# Nanobody variants against flagellar assembly protein FliW

Target, FliW: MTGLVTFIAPPPGLSPLTEFGLEPVEEADGLYSLRSLDAPDIRLFVIDAPVYLPDYNPEVSAQQLESIGASGSDDVRVLVVTTIGDDGPSANLMAPILMHATSGEATQLILGDEWPLRMPLGA

Starting nanobody, numbered sequentially like the target: EVQLVESGGGVVQPGGSLRLSCAASGFTLKKSPLYWYRQAAGIERELIASIIIPIFEYYVDSVKGRFTISRDNSENTMYLQMNSLRAEDTGLYYCAAVKVVELPSGPKKRYDYWGQGTLVTVSS

Computed backbone of the complex, before any changes:
Amino acid sequence: MTGLVTFIAPPPGLSPLTEFGLEPVEEADGLYSLRSLDAPDIRLFVIDAPVYLPDYNPEVSAQQLESIGASGSDDVRVLVVTTIGDDGPSANLMAPILMHATSGEATQLILGDEWPLRMPLGA
Amino acid sequence: EVQLVESGGGVVQPGGSLRLSCAASGFTLKKSPLYWYRQAAGIERELIASIIIPIFEYYVDSVKGRFTISRDNSENTMYLQMNSLRAEDTGLYYCAAVKVVELPSGPKKRYDYWGQGTLVTVSS
Repeated sequence: MTGLVTFIAPPPGLSPLTEFGLEPVEEADGLYSLRSLDAPDIRLFVIDAPVYLPDYNPEVSAQQLESIGASGSDDVRVLVVTTIGDDGPSANLMAPILMHATSGEATQLILGDEWPLRMPLGA
Repeated sequence: EVQLVESGGGVVQPGGSLRLSCAASGFTLKKSPLYWYRQAAGIERELIASIIIPIFEYYVDSVKGRFTISRDNSENTMYLQMNSLRAEDTGLYYCAAVKVVELPSGPKKRYDYWGQGTLVTVSS
């Protein structure tokens, strides 16, 4: 999926950036780059959680869904920031991105410490 | 119809090598998360190797340095090269791949497909 992602507030650490382009990585289904439109040097990689993290099902409140215009979990995609380090790719399960599947409105959630910041992928 | 078909299993002496193949039909492996699992008698199926990000290969510690996962996009086939085989490598080897379906709204749908397994026996 290619499109505009508009955060209702800048993601933590990325103020004042709210508008990003979401582009698929052609070599891997469910992997995307998320690049700032206003600061194109700022680029993240994200995964569709159901593809790479099938057991990841964090609780999302009705208030969080409403903040991006969603009625329920079927209206949204859960994207997770991933990085590739020396030990391979890892995912930030503490801070998922909740994105409305149609409008592209998004918010980055901050979950509790029970969720790892660096979950190894592939295992 | 999606199918994954393993081949290349057999009987081999300790220290020997085998190359397992997993040919796919009904979808393209090129972009899919790809996996090899092993099941020894009386044990649950264990993930032993995967490719989920294009340049990174995961291996469980017991096979690191001995096994190599790979993909040949022109043949729509993935492989597991198994070297320096040990008696404890004996088991059924399964390939698996993920098909991703874009839904009109909401999260993408993941379908896991499995081969039937190919038997590897390492015995002196």

Every structure and binding outcome here comes from computation rather than experiment.

## Ile53→Leu

After Ile53→Leu, how well does this binder bind?

Result: Probably better than the start. In CDR2, Ile53 rests against target Leu31 and Pro89. Leucine keeps both and adds target Tyr52, while binder Phe56 trades target Asp87 for Ile84. Branching farther from the backbone seems to suit this hydrophobic patch. This variant becomes the running best.

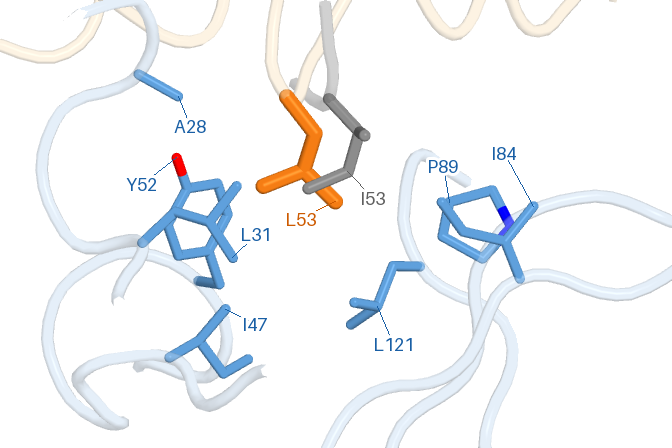
Ile53→Leu near Leu31, Tyr52 and Pro89, with the old side chain gray, the new one orange and target residues blue. In every panel, a dashed line is a polar contact in that particular model; the text goes by what most predictions agree on, which may be fewer bonds.

## Phe56→Leu

Does binding get worse or better with Phe56→Leu?

Result: Much worse, most likely. The CDR2 ring lies against target Ile84 and Pro89. With leucine, the binder cannot be placed reliably, so there are no new contacts to compare. Phe56 stays.

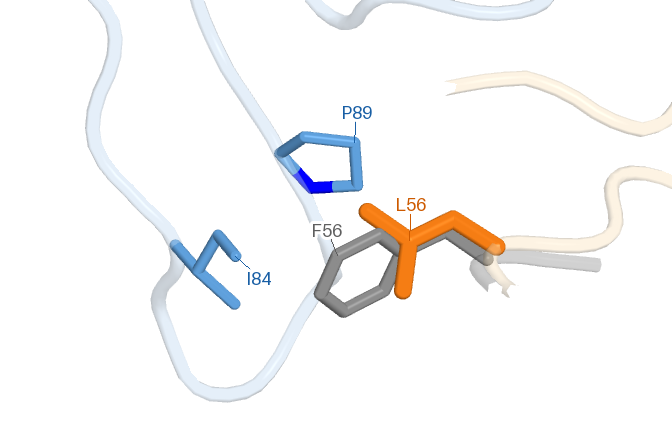
Phe56→Leu beside target Ile84 and Pro89.

## Phe56→Ile

Should I expect Phe56→Ile to leave binding intact, or change it?

Result: Expect a large change for the worse. Isoleucine still meets target Pro89 but misses Ile84. Both smaller hydrophobic replacements fare badly, suggesting that the ring's reach and flat face matter.

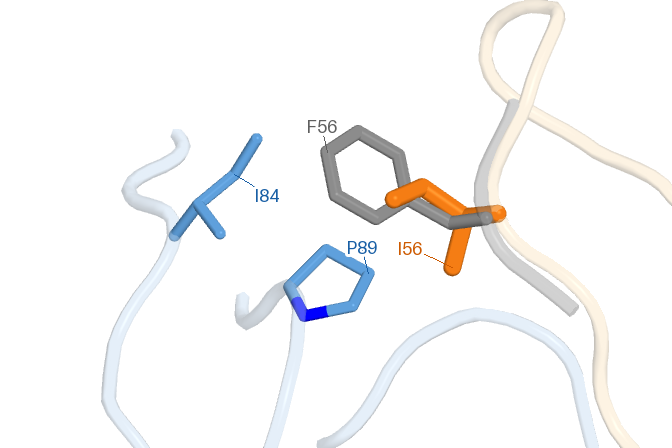
Phe56→Ile beside target Ile84 and Pro89.

## Lys108→Gln

Does Lys108→Gln affect how the binder binds?

Result: It seems to: predicted binding weakens sharply. In CDR3, Lys108 hydrogen-bonds to target Tyr32 and lies against Asp48. The glutamine variant yields no trustworthy arrangement of the complex, leaving the cause open, and is dropped.

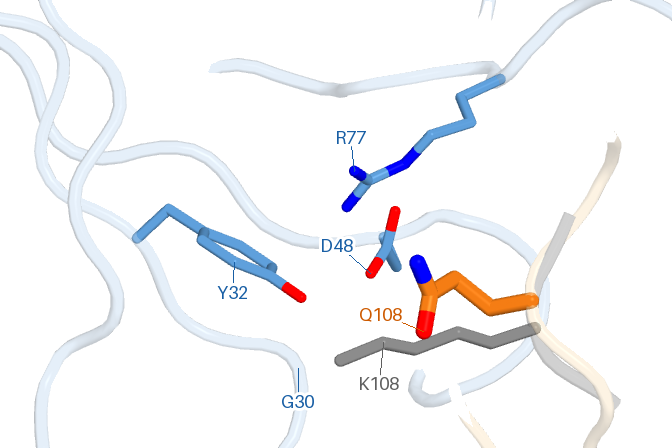
Lys108→Gln near target Tyr32, Asp48 and Arg77.

## Pro107→Arg

Does Pro107→Arg make the binder bind better?

Result: Yes, predicted binding goes up. This CDR3 proline touches only target Asp74. Arginine forms a salt bridge with that aspartate, contacts target Val76 and Arg77, and hydrogen-bonds to the Val76 backbone. Its length and positive charge plausibly explain the gain. The change joins Leu53 in the running best.

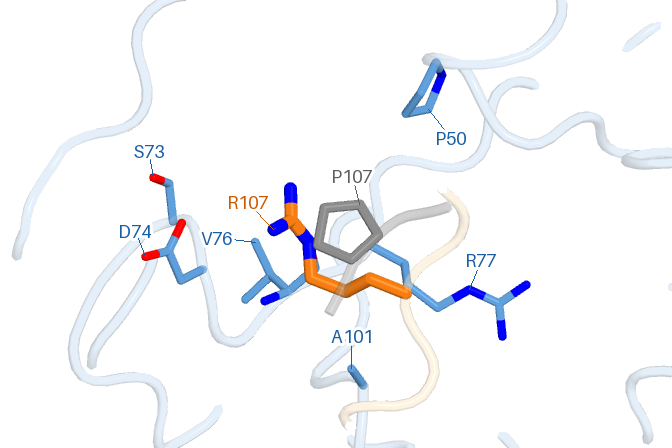
Pro107→Arg near target Asp74, Val76 and Arg77.

## Ser32→Asp

How well does the binder bind after Ser32→Asp?

Result: Probably far less well. In CDR1, Ser32 only grazes target Asp29. Aspartate puts a second negative charge there, which likely causes repulsion, and binder Lys108 loses contact with target Asp48. Serine stays.

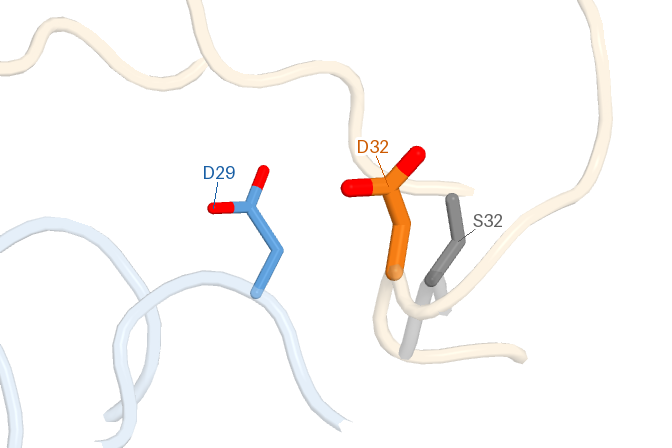
Ser32→Asp beside target Asp29.

## Lys31→Arg

Can you tell me whether binding gets worse or better with Lys31→Arg?

Result: Most likely neither. Both CDR1 residues lie along target Glu26 to Asp29 and make a backbone hydrogen bond with Asp29. Arginine gives up a hydrogen bond to the Glu26 backbone and gains a salt bridge with Asp29, apparently an even trade. The running best keeps lysine.

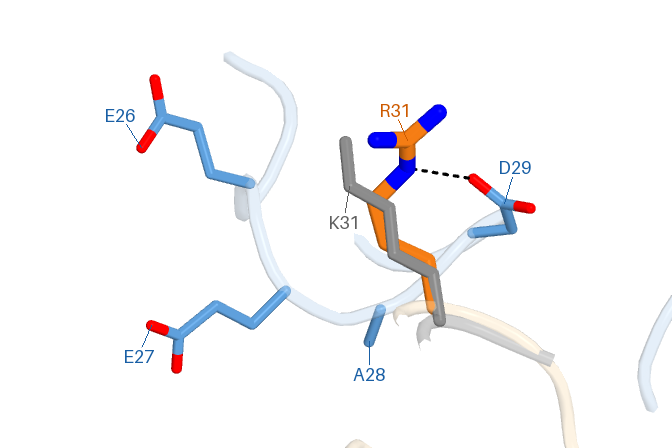
Lys31→Arg along target Glu26, Glu27, Ala28 and Asp29.

## Arg110→Ser

Is Arg110→Ser likely to preserve binding, or change it?

Result: Likely to change it, much for the worse. In CDR3, Arg110 stretches across target Pro50, Val51 and Pro54 and hydrogen-bonds to the Val51 backbone. Serine offers only a hydrogen bond to the Pro50 backbone and seems too short to cover this surface. Arginine stays.

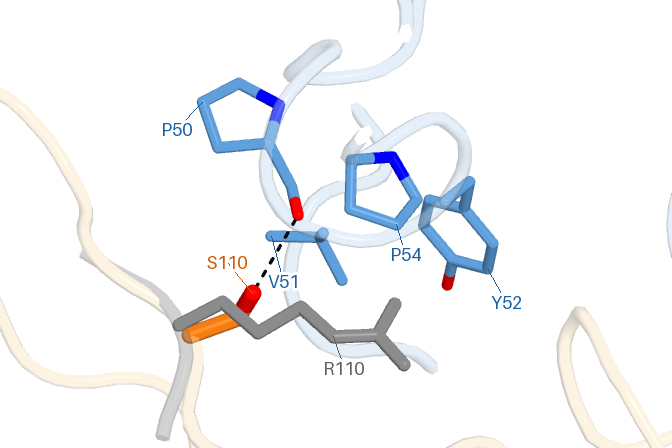
Arg110→Ser near target Pro50, Val51 and Pro54.

## Lys108→Leu

Does Lys108→Leu have any effect on binding?

Result: It seems to: predicted binding improves. In the running best, lysine simply rests against target Asp48. Leucine keeps that contact and adds target Val51, so hydrophobic fit may matter more here than charge. Elsewhere, binder Pro54 gains target Leu31, and binder Phe56 trades target Ile84 for Gly88. Leu108 is carried forward with Leu53 and Arg107.

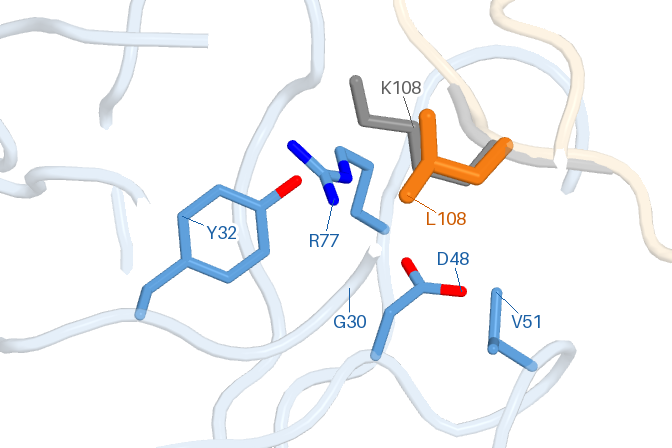
Lys108→Leu near target Tyr32, Asp48 and Val51.

## Pro33→Trp

Does Pro33→Trp improve binding?

Result: No, it is predicted to bind worse. Either CDR1 residue touches target Tyr52. With tryptophan, however, binder Lys31 loses target Glu26 and Asp29, including the backbone hydrogen bond to Asp29. The bulky ring may displace the loop, outweighing contacts gained by binder Ile52, Phe56 and Val100. Proline stays.

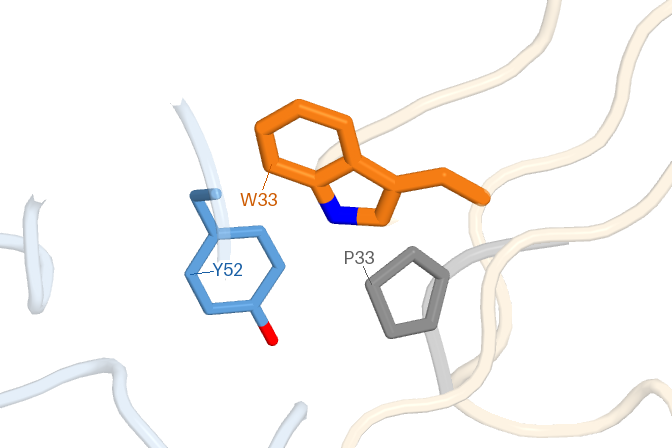
Pro33→Trp beside target Tyr52.

## Arg110→Val

With Arg110→Val, how well does the binder bind?

Result: Probably much less well. Valine touches target Pro50 and Val51 but loses target Pro54 and the hydrogen bond to the Val51 backbone. Binder Leu108 also slips off Val51. As with serine, a short side chain seems unable to replace arginine's reach, and the change is dropped.

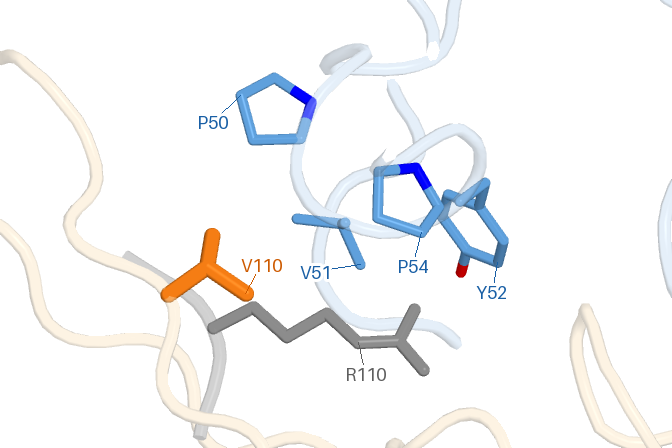
Arg110→Val near target Pro50, Val51 and Pro54.

## Val100→Arg

Is binding worse or better with Val100→Arg?

Result: Far worse, most likely. This CDR3 valine sits against target Asp29 and Val51. Arginine keeps both, adding a hydrogen bond to target Tyr32 and a salt bridge with Asp48. But it also approaches the target's positive Arg77, and binder Arg107 loses its hydrogen bond to target Val76. Repulsion and crowding may outweigh the new bonds. Valine stays.

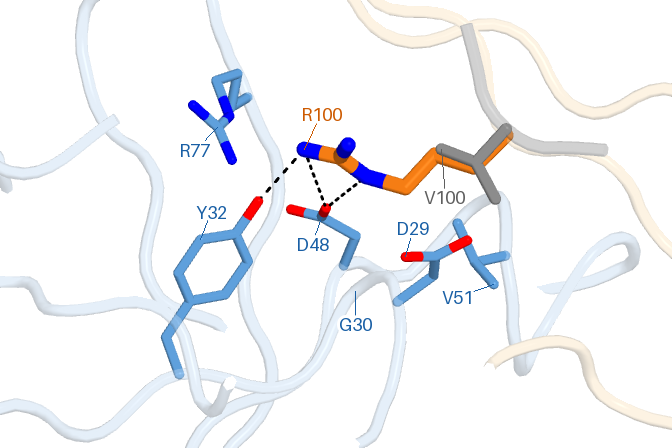
Val100→Arg near target Tyr32, Asp48 and Arg77.

## Arg107→Trp

Should I expect binding to hold steady or shift with Arg107→Trp?

Result: Expect a large shift for the worse. Tryptophan spreads over target Asp74 to Arg77 and Ala101, but lacks arginine's salt bridge with Asp74 and hydrogen bond to the Val76 backbone. Those polar links appear more valuable than broader contact, and arginine remains.

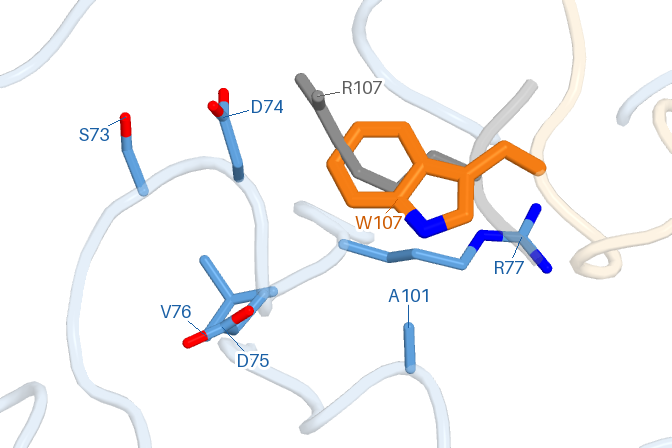
Arg107→Trp near target Asp74, Val76 and Ala101.

## Glu57→Pro

Does Glu57→Pro affect binding?

Result: It doesn't appear to, in the predictions. Neither residue at this CDR2 position touches the target consistently. Binder Pro54 loses target Leu31 at no evident cost. The running best keeps glutamate.

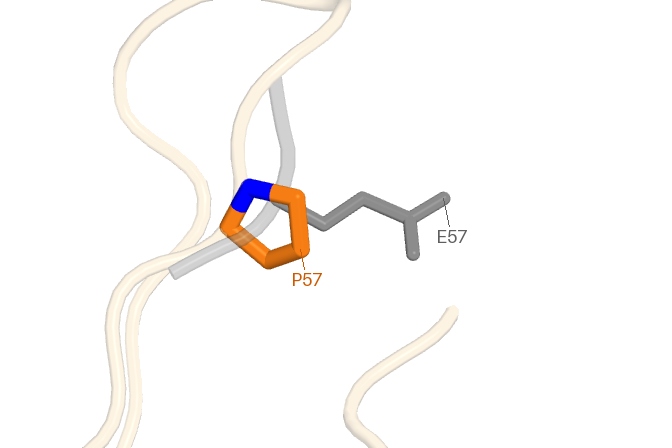
Glu57→Pro, with no target residue close enough to draw.

## Leu108→Phe

Does Leu108→Phe make binding stronger?

Result: No, predicted binding is far weaker. Phenylalanine keeps target Asp48 and picks up Tyr32 and Arg77, but loses Val51. Set beside lysine and glutamine, this suggests that the site prefers a moderately sized hydrophobic side chain able to meet Val51. Leucine stays.

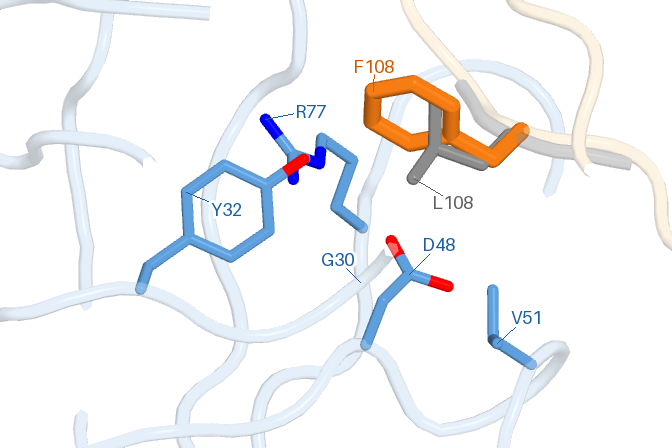
Leu108→Phe near target Tyr32, Asp48, Val51 and Arg77.

## Gly106→Ser

After Gly106→Ser, how well does the binder bind?

Result: Probably about as well as before. This CDR3 glycine skims target Arg77, and serine only brushes target Met1, Arg77 and Ala101. Such faint contacts seem to count for little. The running best is unchanged.

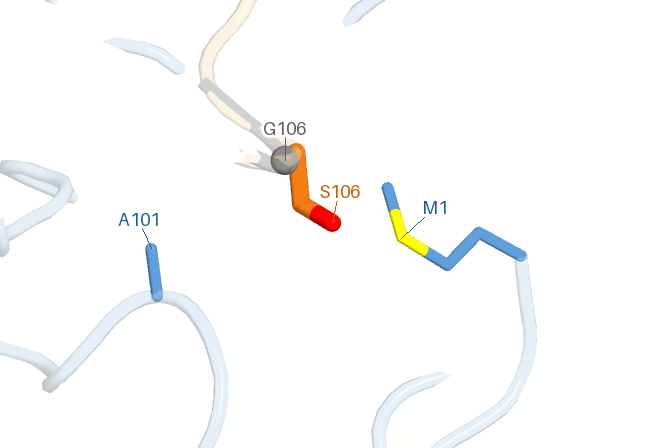
Gly106→Ser near target Met1 and Ala101.

## Pro54→Gly + Gly106→Ser

Does binding get worse or better with Pro54→Gly + Gly106→Ser?

Result: Better, most likely. In CDR2, binder Pro54 presses against target Glu27, Ala28 and Leu31, whereas glycine scarcely reaches Glu27 and Ala28. Binder Ser106 again makes only glancing contact, and binder Phe56 trades target Gly88 for Ile84.

Because Gly106→Ser alone makes little difference, the gain probably comes from Pro54→Gly, alone or in combination. Glycine may let the loop settle differently, but the contacts do not clearly explain the result. Both changes are kept.

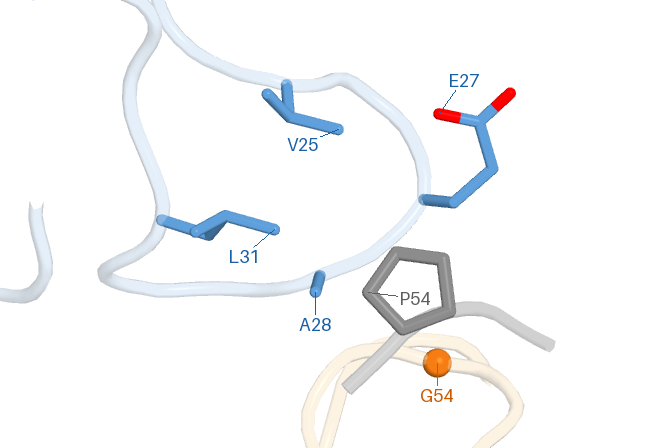
Pro54→Gly near target Glu27, Ala28 and Leu31.

## Ile53→Leu + Pro54→Gly + Gly106→Ser + Pro107→Arg + Lys108→Leu

These changes together give the best design overall, with a confidently modelled interface and far better predicted binding than the start.

Final sequence: EVQLVESGGGVVQPGGSLRLSCAASGFTLKKSPLYWYRQAAGIERELIASIILGIFEYYVDSVKGRFTISRDNSENTMYLQMNSLRAEDTGLYYCAAVKVVELPSSRLKRYDYWGQGTLVTVSS

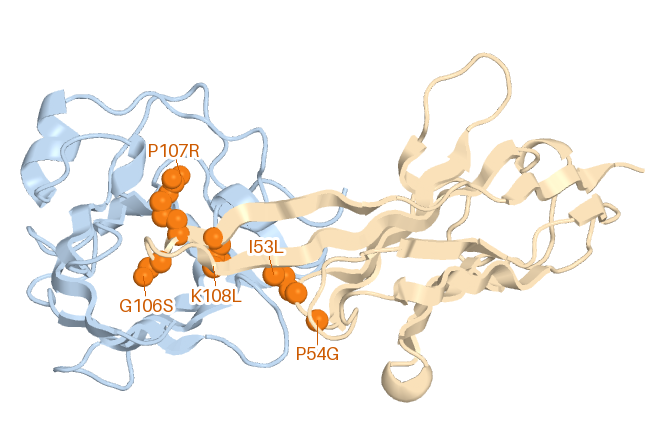
The final complex, with the target pale blue, the binder pale orange and side chains that differ from the start as orange spheres.

## What does FliW want from a binder?

In CDR2, the predictions favor hydrophobic side chains of particular shapes: leucine at 53 against target Leu31, Tyr52 and Pro89, and phenylalanine at 56 across target Ile84 and Pro89. Glycine is favored at 54, at least alongside Ser106.

In CDR3, they favor compact Val100 and aliphatic Leu108 against target Val51. Two arginines supply polar links: Arg107 pairs with target Asp74, and Arg110 bonds to the Val51 backbone while reaching target Pro54. In CDR1, either lysine or arginine at 31 suits the target's acidic loop from Glu26 to Asp29.

The predictions disfavor a negative charge at binder position 32, arginine at 100, glutamine at 108, smaller side chains at 56 or 110, and bulky aromatics at 33, 107 or 108. Extra contacts seem not to pay when they displace useful ones or bring like charges together.